The target was a cold-shock domain (CSD)-containing protein from Mucoromycota, and the sequence used may be just one domain of it: MTTSTSTTGPIRKLGHVKFFNSTKGYGFIIPTEPLVETIIGQPSIEVFVHHSAILGGGFKSLAEGEMVEYDLIQGPKGMQAANVSGPEGKPVRGDPNAHRPYHHYRYQRYI

The starting design was a minibinder of 77 residues: DSDEDYREIIIDILEDILEEYDDPEIRERLRRWIRKLRSGDSEDAISSEFWELVMRYLASEGDDEALDELLKYIDRN

Predicted starting complex, target first:
Amino acid sequence: MTTSTSTTGPIRKLGHVKFFNSTKGYGFIIPTEPLVETIIGQPSIEVFVHHSAILGGGFKSLAEGEMVEYDLIQGPKGMQAANVSGPEGKPVRGDPNAHRPYHHYRYQRYI
Amino acid sequence: DSDEDYREIIIDILEDILEEYDDPEIRERLRRWIRKLRSGDSEDAISSEFWELVMRYLASEGDDEALDELLKYIDRN
Repeated sequence: MTTSTSTTGPIRKLGHVKFFNSTKGYGFIIPTEPLVETIIGQPSIEVFVHHSAILGGGFKSLAEGEMVEYDLIQGPKGMQAANVSGPEGKPVRGDPNAHRPYHHYRYQRYI
Repeated sequence: DSDEDYREIIIDILEDILEEYDDPEIRERLRRWIRKLRSGDSEDAISSEFWELVMRYLASEGDDEALDELLKYIDRN
């Protein structure tokens, strides 16, 4: 079992979680060092994160304000975070109150 | 690495936004776009500009100005 992922040799980006909705499984990371002059005009200081990008097992969530490391990728639709972990490759802290399982969210909202 | 993954993510986000509002005009505009995304018919339904508008809305935690910009994009596309 690869507990440390072991392959993160290059420099990773650091940031902190601005907001993460654990029910929907997405949120934003504010980069500590902005290198964002590149893509869209000039502003883009926040990086989208989806729960599938969070490393580790179990229920994936992030706590507001939590420090994270991540890979910044230029996706076909914009910038987003990948391989998200805690600092120094540690597991993310997560939101201890995050306990809403996925279950028919869209199905229940049929209208 | 797949556009379908981004499509599912955007649909989830838009449904969450939809549930935040009771205004029937806002709900109808968002619902129309969601149906467009679900059909898989339009390559332009998930543009970089639209993605950024959604990201700005979420980052602002529902700012009215950000919502207006998002809805204007939906109206013209």

The site centred on the target's Tyr26, Phe28, Phe48 and His50, a ring-rich surface bordered by lysines. From the binder's first helix, Ile9 lay against target Phe48 and His50, and Ile13 against Tyr26 and Phe48. From its third helix, Trp51, Met55 and Leu58 covered the same aromatic cluster. At the margins, binder Tyr6 and Ile46 met target Lys77, and binder Glu15 formed a salt bridge with target Arg106. All structures and outcomes described here were computed, and none was measured experimentally. Each variant was made from the running best, initially the starting design, and compared with it.

The Asp41Arg + Glu52Gln variant was predicted to leave the binder about as able to bind the target as before. Position 41, in a loop, had no lasting contact with either side chain. On the third helix, Glu52 had likewise been unengaged, and Gln52 only grazed target Pro76, Lys77 and Gly78. Both mutations removed negative charge where little was at stake, and neither was kept.

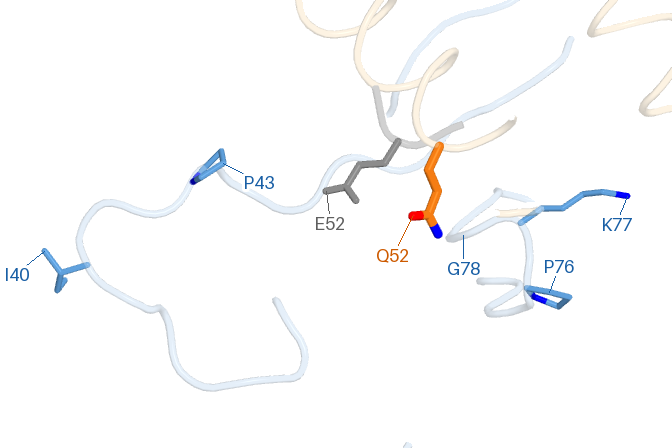
Glu52Gln near target Pro76, Lys77 and Gly78, with the old side chain in gray, the new one in orange and the target's residues in blue. Dashes in these pictures mark polar contacts in a single prediction; the text goes by what most predictions agree on, which may be fewer bonds.

For Ile13Asn + Arg38Phe + Leu58Tyr, affinity was estimated to be lower than that of the running best. The binder could no longer be placed reliably on the target. Ile13 had covered target Tyr26 and Phe48, and Leu58 target Tyr26 and Phe28, whereas Arg38, on the second helix, had been free. A polar asparagine or a bulky tyrosine might have suited those rings poorly, but the effects could not be separated.

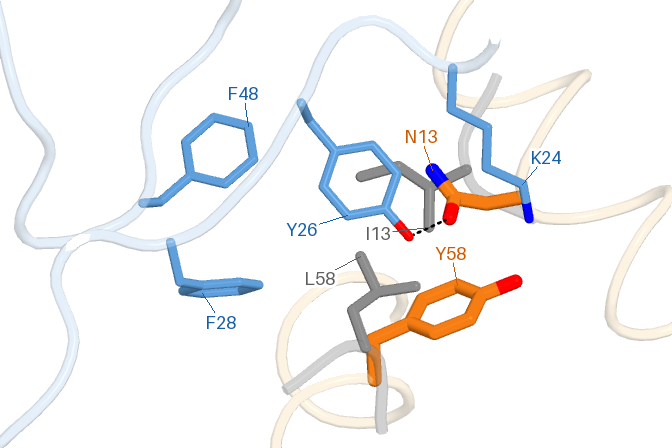
Leu58Tyr and Ile13Asn beside target Tyr26, Phe28 and Phe48.

Ile11Ala + Glu15Ala + Ser48Asp probably impaired binding, according to the prediction. Ile11 had made no stable contact, Glu15 had paired with target Arg106, and Ser48 had brushed target Pro76 and Lys77. Alanine could not maintain the salt bridge, and aspartate added a charge at the edge of the interface. Without a dependable model of this complex, the cause remained open.

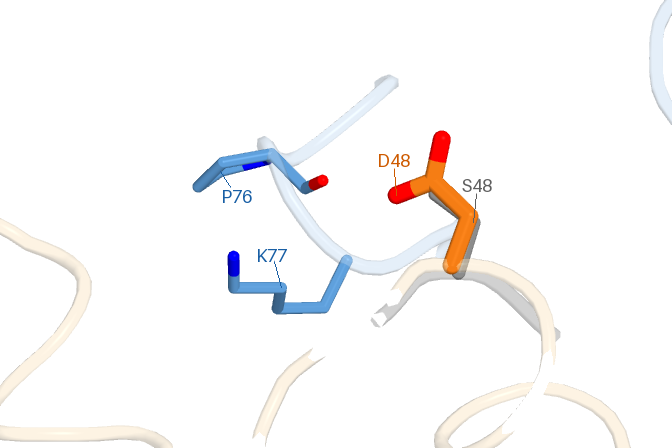
Ser48Asp laid onto the earlier design's pose, near target Pro76 and Lys77.

The Glu8Arg + Glu52Gln variant was expected to bind about as well as the running best. Position 8, on the first helix, stayed clear of the target despite its reversed charge. Gln52 formed a hydrogen bond to the backbone of target Lys77, as its amide can do by donating to a carbonyl. The added bond brought no evident gain, and the starting design was retained.

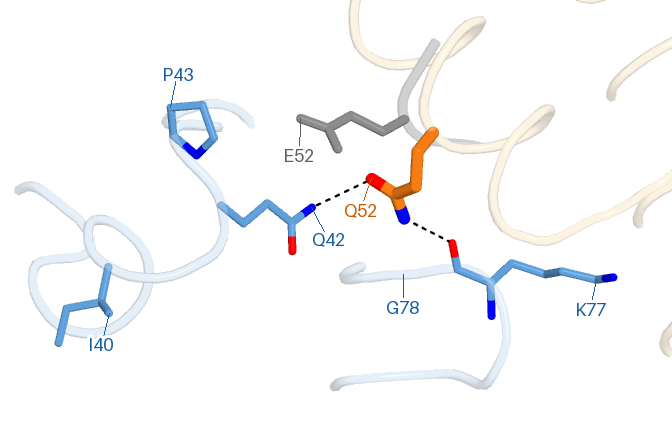
Glu52Gln beside target Lys77 and Gly78.

With Asp12Trp + Ile46Asp + Glu52Phe, the predicted affinity seemed to fall below that of the running best. Asp12 had lightly touched target Lys24 and Arg106, the loop residue Ile46 had rested on target Lys77 with a backbone hydrogen bond, and Glu52 had been free. The variant's position on the target was uncertain. Crowding by the new rings and loss of the isoleucine's nonpolar surface were both possible explanations.

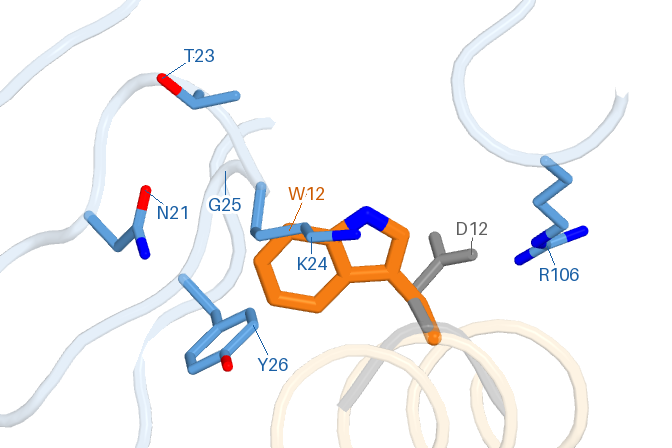
Asp12Trp laid onto the earlier design's pose, near target Lys24, Tyr26 and Arg106.

The computed effect of Asp12Ala + Trp51Glu + Leu58Ile was to lower affinity. Again, no trustworthy arrangement emerged. Asp12 had been peripheral, and isoleucine preserved the hydrophobic character of Leu58. The sharpest change was at Trp51, whose indole had lain against target Phe48 and Lys77. A carboxylate would be costly to bury beside a phenyl ring, which made this mutation a plausible, though unisolated, cause.

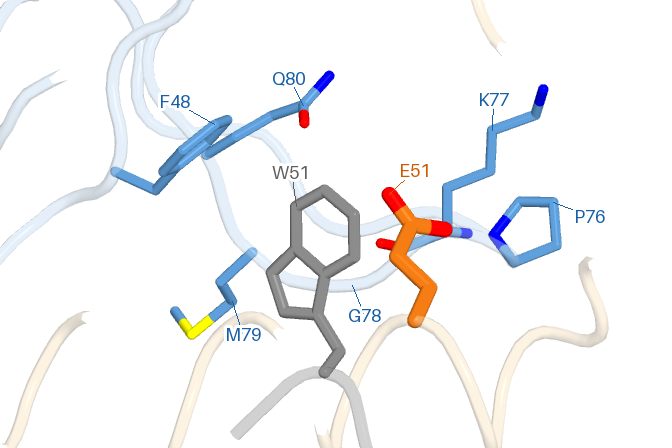
Trp51Glu beside target Phe48, Lys77 and Gly78.

The Trp51Phe + Leu58Arg variant was thought, on the prediction, to bind about as well as the running best. Phenylalanine kept a ring where Trp51 had met target Phe48 and Lys77, and arginine can stack on rings such as target Tyr26 and Phe28, the partners of Leu58. However, the modelled placement was too doubtful to show either interaction, so this was weak evidence of tolerance. The pair was not carried forward.

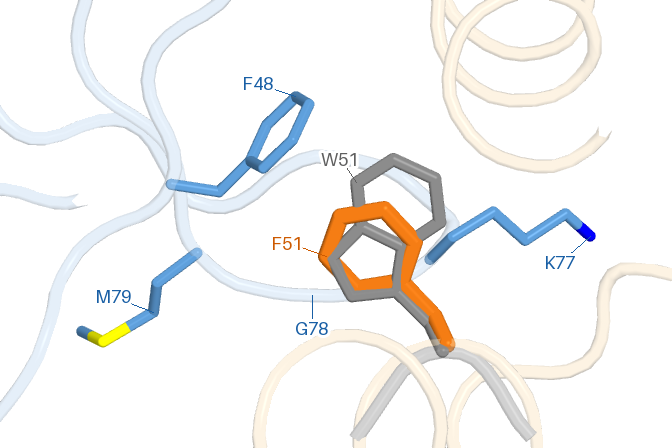
Trp51Phe laid onto the earlier design's pose, near target Phe48 and Lys77.

The affinity of Tyr6Pro + Glu15Lys + Leu58Ile was estimated to be close to that of the running best. The binder shifted. Pro6 still touched target Lys77 but lacked the tyrosine's hydrogen bond to Gln80, and Lys15 lost the salt bridge to target Arg106. Meanwhile, Ile58 added target Phe19 to its contacts with Tyr26 and Phe28, and binder Glu20 paired with target Lys24. Gains may have offset losses, and the running best stood.

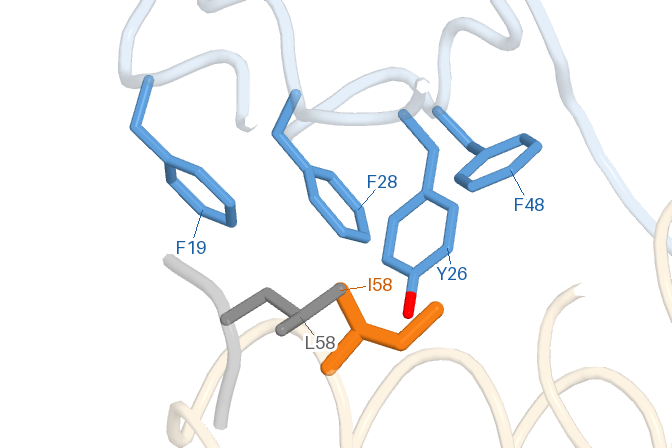
Leu58Ile against target Phe19, Tyr26 and Phe28.

Asp1Pro probably improved binding, and the predicted gain was large. Asp1, at the binder's amino terminus, had made no persistent contact, whereas Pro1 settled against target His50. The binder also moved, bringing its Ile9 onto target Tyr26 and its Asp12 into a salt bridge with target Lys24. The rigid, nonpolar proline ring plausibly suited the imidazole and helped to seat the first helix. This single mutation was carried forward.

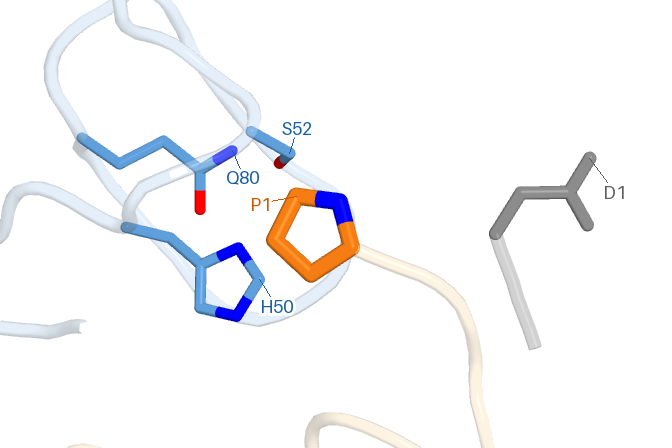
Asp1Pro near target His50, Ser52 and Gln80, with the old binder laid onto the new pose.

The Pro1Lys + Tyr6Phe variant was expected to bind far less tightly than the running best. The flexible, charged Lys1 left target His50. Phe6 stayed on target Lys77 but lost Pro76 and, having no hydroxyl, the hydrogen bond to Gln80. As the binder shifted, Ile9 left target Tyr26, and Asp12 lost its bonds to target Lys24 and Tyr26. The first helix appeared to have been unseated, although either mutation could have been responsible.

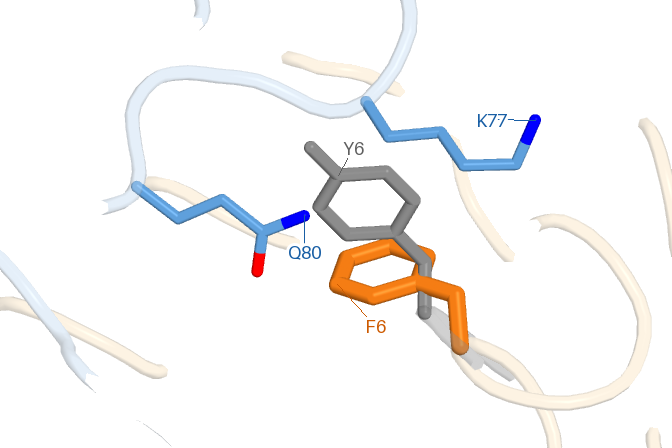
Tyr6Phe near target Lys77 and Gln80, with the old binder laid onto the new pose.

Seemingly, Glu61Lys brought the predicted affinity below that of the running best. Glu61, in the loop after the third helix, had formed a salt bridge with target Lys18, and Lys61 found no replacement partner. Since this was the only mutation, the loss could be assigned to it, most likely because like charges had replaced a complementary pair. The glutamate was kept.

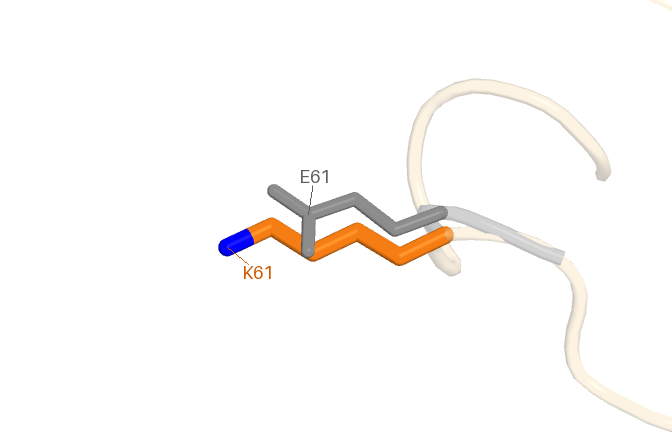
Glu61Lys with the old binder laid onto the new pose, and no target residue close enough to be drawn.

Applied to the design containing Pro1, Glu8Arg + Glu52Gln raised the computed affinity. Arg8 now skimmed target Lys24 and His50, where Glu8 had been unengaged, and Gln52 again supplied a hydrogen bond to the backbone of target Lys77. The same pair had made little difference in the starting design, so its value apparently depended on the binder's new seating. Both mutations were carried forward.

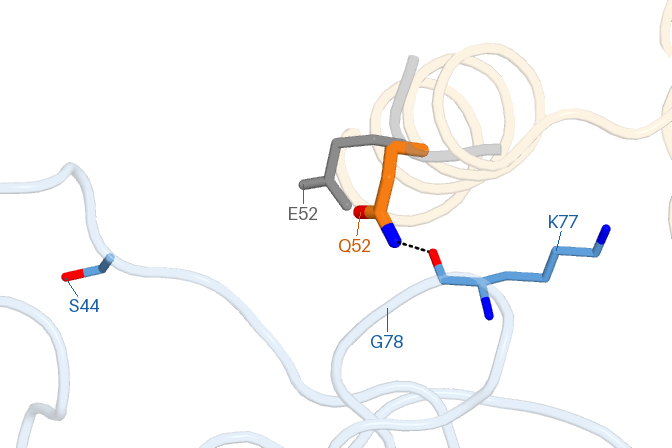
Glu52Gln near target Ser44, Lys77 and Gly78.

The Asp5Asn + Ile9Val + Gln52Arg variant was predicted to leave the binder much less able to bind the target. Asn5 lost the aspartate's contact with target His50, the shorter Val9 moved from target Tyr26 to Phe48 and His50, and Arg52 lacked the bond to the target's Lys77 backbone. In the shifted complex, binder Pro1 left target His50 and Leu58 left Phe19, while Asp16 replaced Asp12 against target Lys24. The losses were too widespread to assign to one mutation.

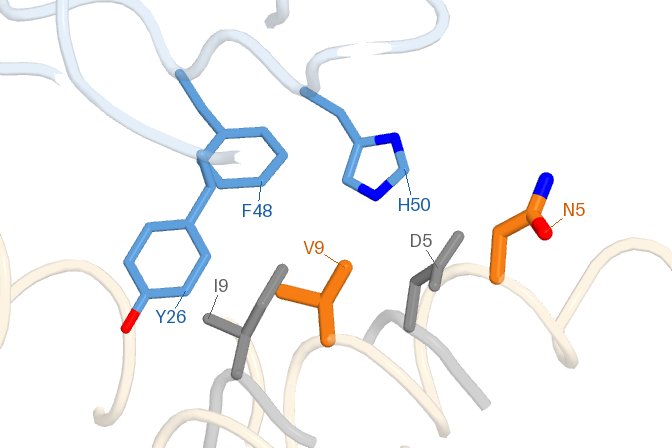
Ile9Val and Asp5Asn beside target Tyr26, Phe48 and His50.

For Pro1Ala + Ile9Val, affinity was estimated to be far below that of the running best. Yet Ala1 still touched target His50, and Val9 kept target Tyr26 and added Phe48, while binder Leu58 lost target Phe19. These contacts did not account for so large a decline. The smaller side chains may have filled the interface less completely, or the terminus may have needed proline's rigidity.

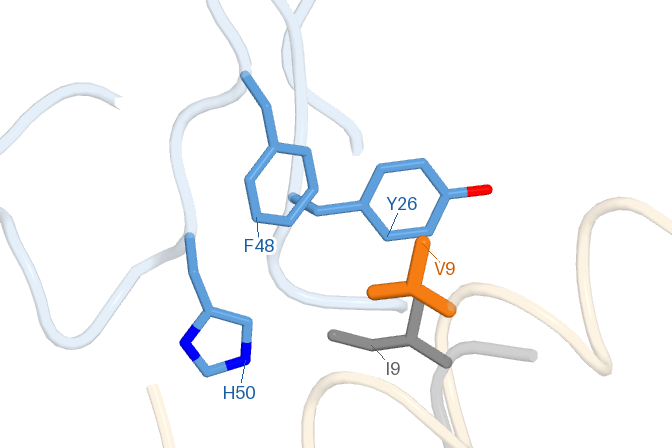
Ile9Val against target Tyr26, Phe48 and His50.

Asp3Glu + Gly40Ser + Leu58Ala probably improved binding, judging by the prediction. Glu3, a methylene longer than the unengaged Asp3, reached target Lys77 to form a salt bridge. Position 40, in a loop, remained away from the target. Ala58 kept target Phe28 but gave up Phe19 and Tyr26, and binder Ile9 gained target Phe48. The new charge pair or a closer fit around the alanine might have helped, and all three mutations were carried forward.

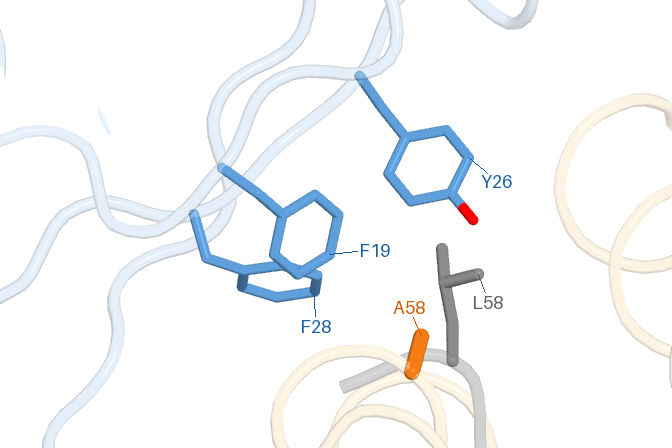
Leu58Ala beside target Phe19, Tyr26 and Phe28.

The Arg38Leu + Arg56Val variant was expected to bind more tightly than the running best. Arg38 had been free, but Leu38 lay against target Tyr105 and Tyr110, near the target's carboxyl terminus. Binder Arg8 also came to rest on target Tyr102, hydrogen-bonding to it and to the backbone of His103. Position 56, on the third helix, made no lasting contact in either form. A nonpolar patch on the second helix may have recruited this tyrosine-rich segment, although Leu38 was not tested alone. Both mutations were kept.

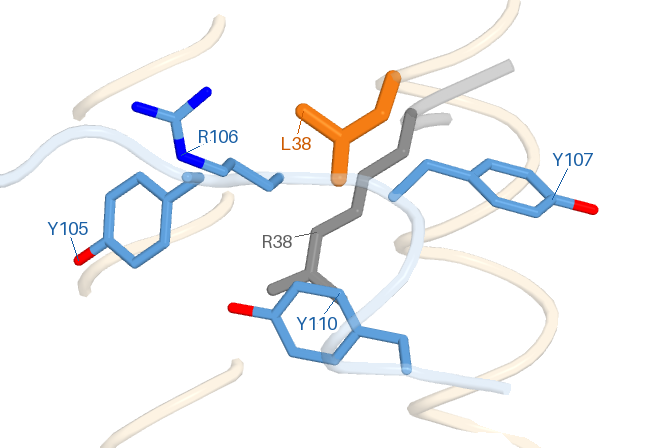
Arg38Leu beside target Tyr105, Arg106, Tyr107 and Tyr110.

The best design overall therefore carried Asp1Pro + Asp3Glu + Glu8Arg + Arg38Leu + Gly40Ser + Glu52Gln + Arg56Val + Leu58Ala. Its interface was modelled with confidence, and it was predicted to bind far better than the starting design. Its sequence was: PSEEDYRRIIIDILEDILEEYDDPEIRERLRRWIRKLLSSDSEDAISSEFWQLVMVYAASEGDDEALDELLKYIDRN

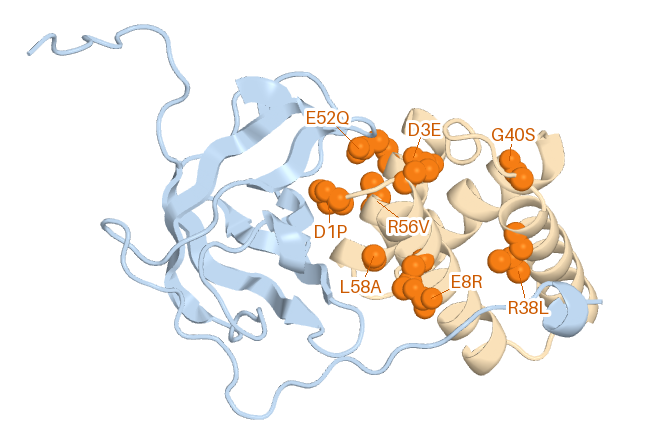
The whole final complex, with the target in pale blue, the binder in pale orange and the side chains that differ from the start as orange spheres.

Taken together, the predictions favored a binder that covered the target's Tyr26, Phe28, Phe48 and His50 with nonpolar side chains: Pro1, Ile9, Ile13, Trp51 and Met55, with alanine sufficient at position 58. The proline was the only gain traced to a single mutation. Target Tyr102, Tyr105 and Tyr110 offered a further surface, met by binder Arg8 and Leu38 together with Ile11, Asp12, Glu15, Arg31, Ile34 and Arg35.

Around the rim, the favored design set acids against the target's lysines, with Glu3 at Lys77 and Asp16 at Lys24. It also kept Glu61, which ended against target Phe19 after earlier pairing with Lys18. Hydrogen bonds ran from binder Tyr6 to target Gln80 and from binder Gln52 to the backbone of target Lys77. The predictions argued directly against lysine at position 61. With less certainty, because other mutations accompanied them, they also disfavored replacing Pro1, shortening Ile9 to valine, and introducing asparagine at position 13, aspartate at 46 or glutamate at 51.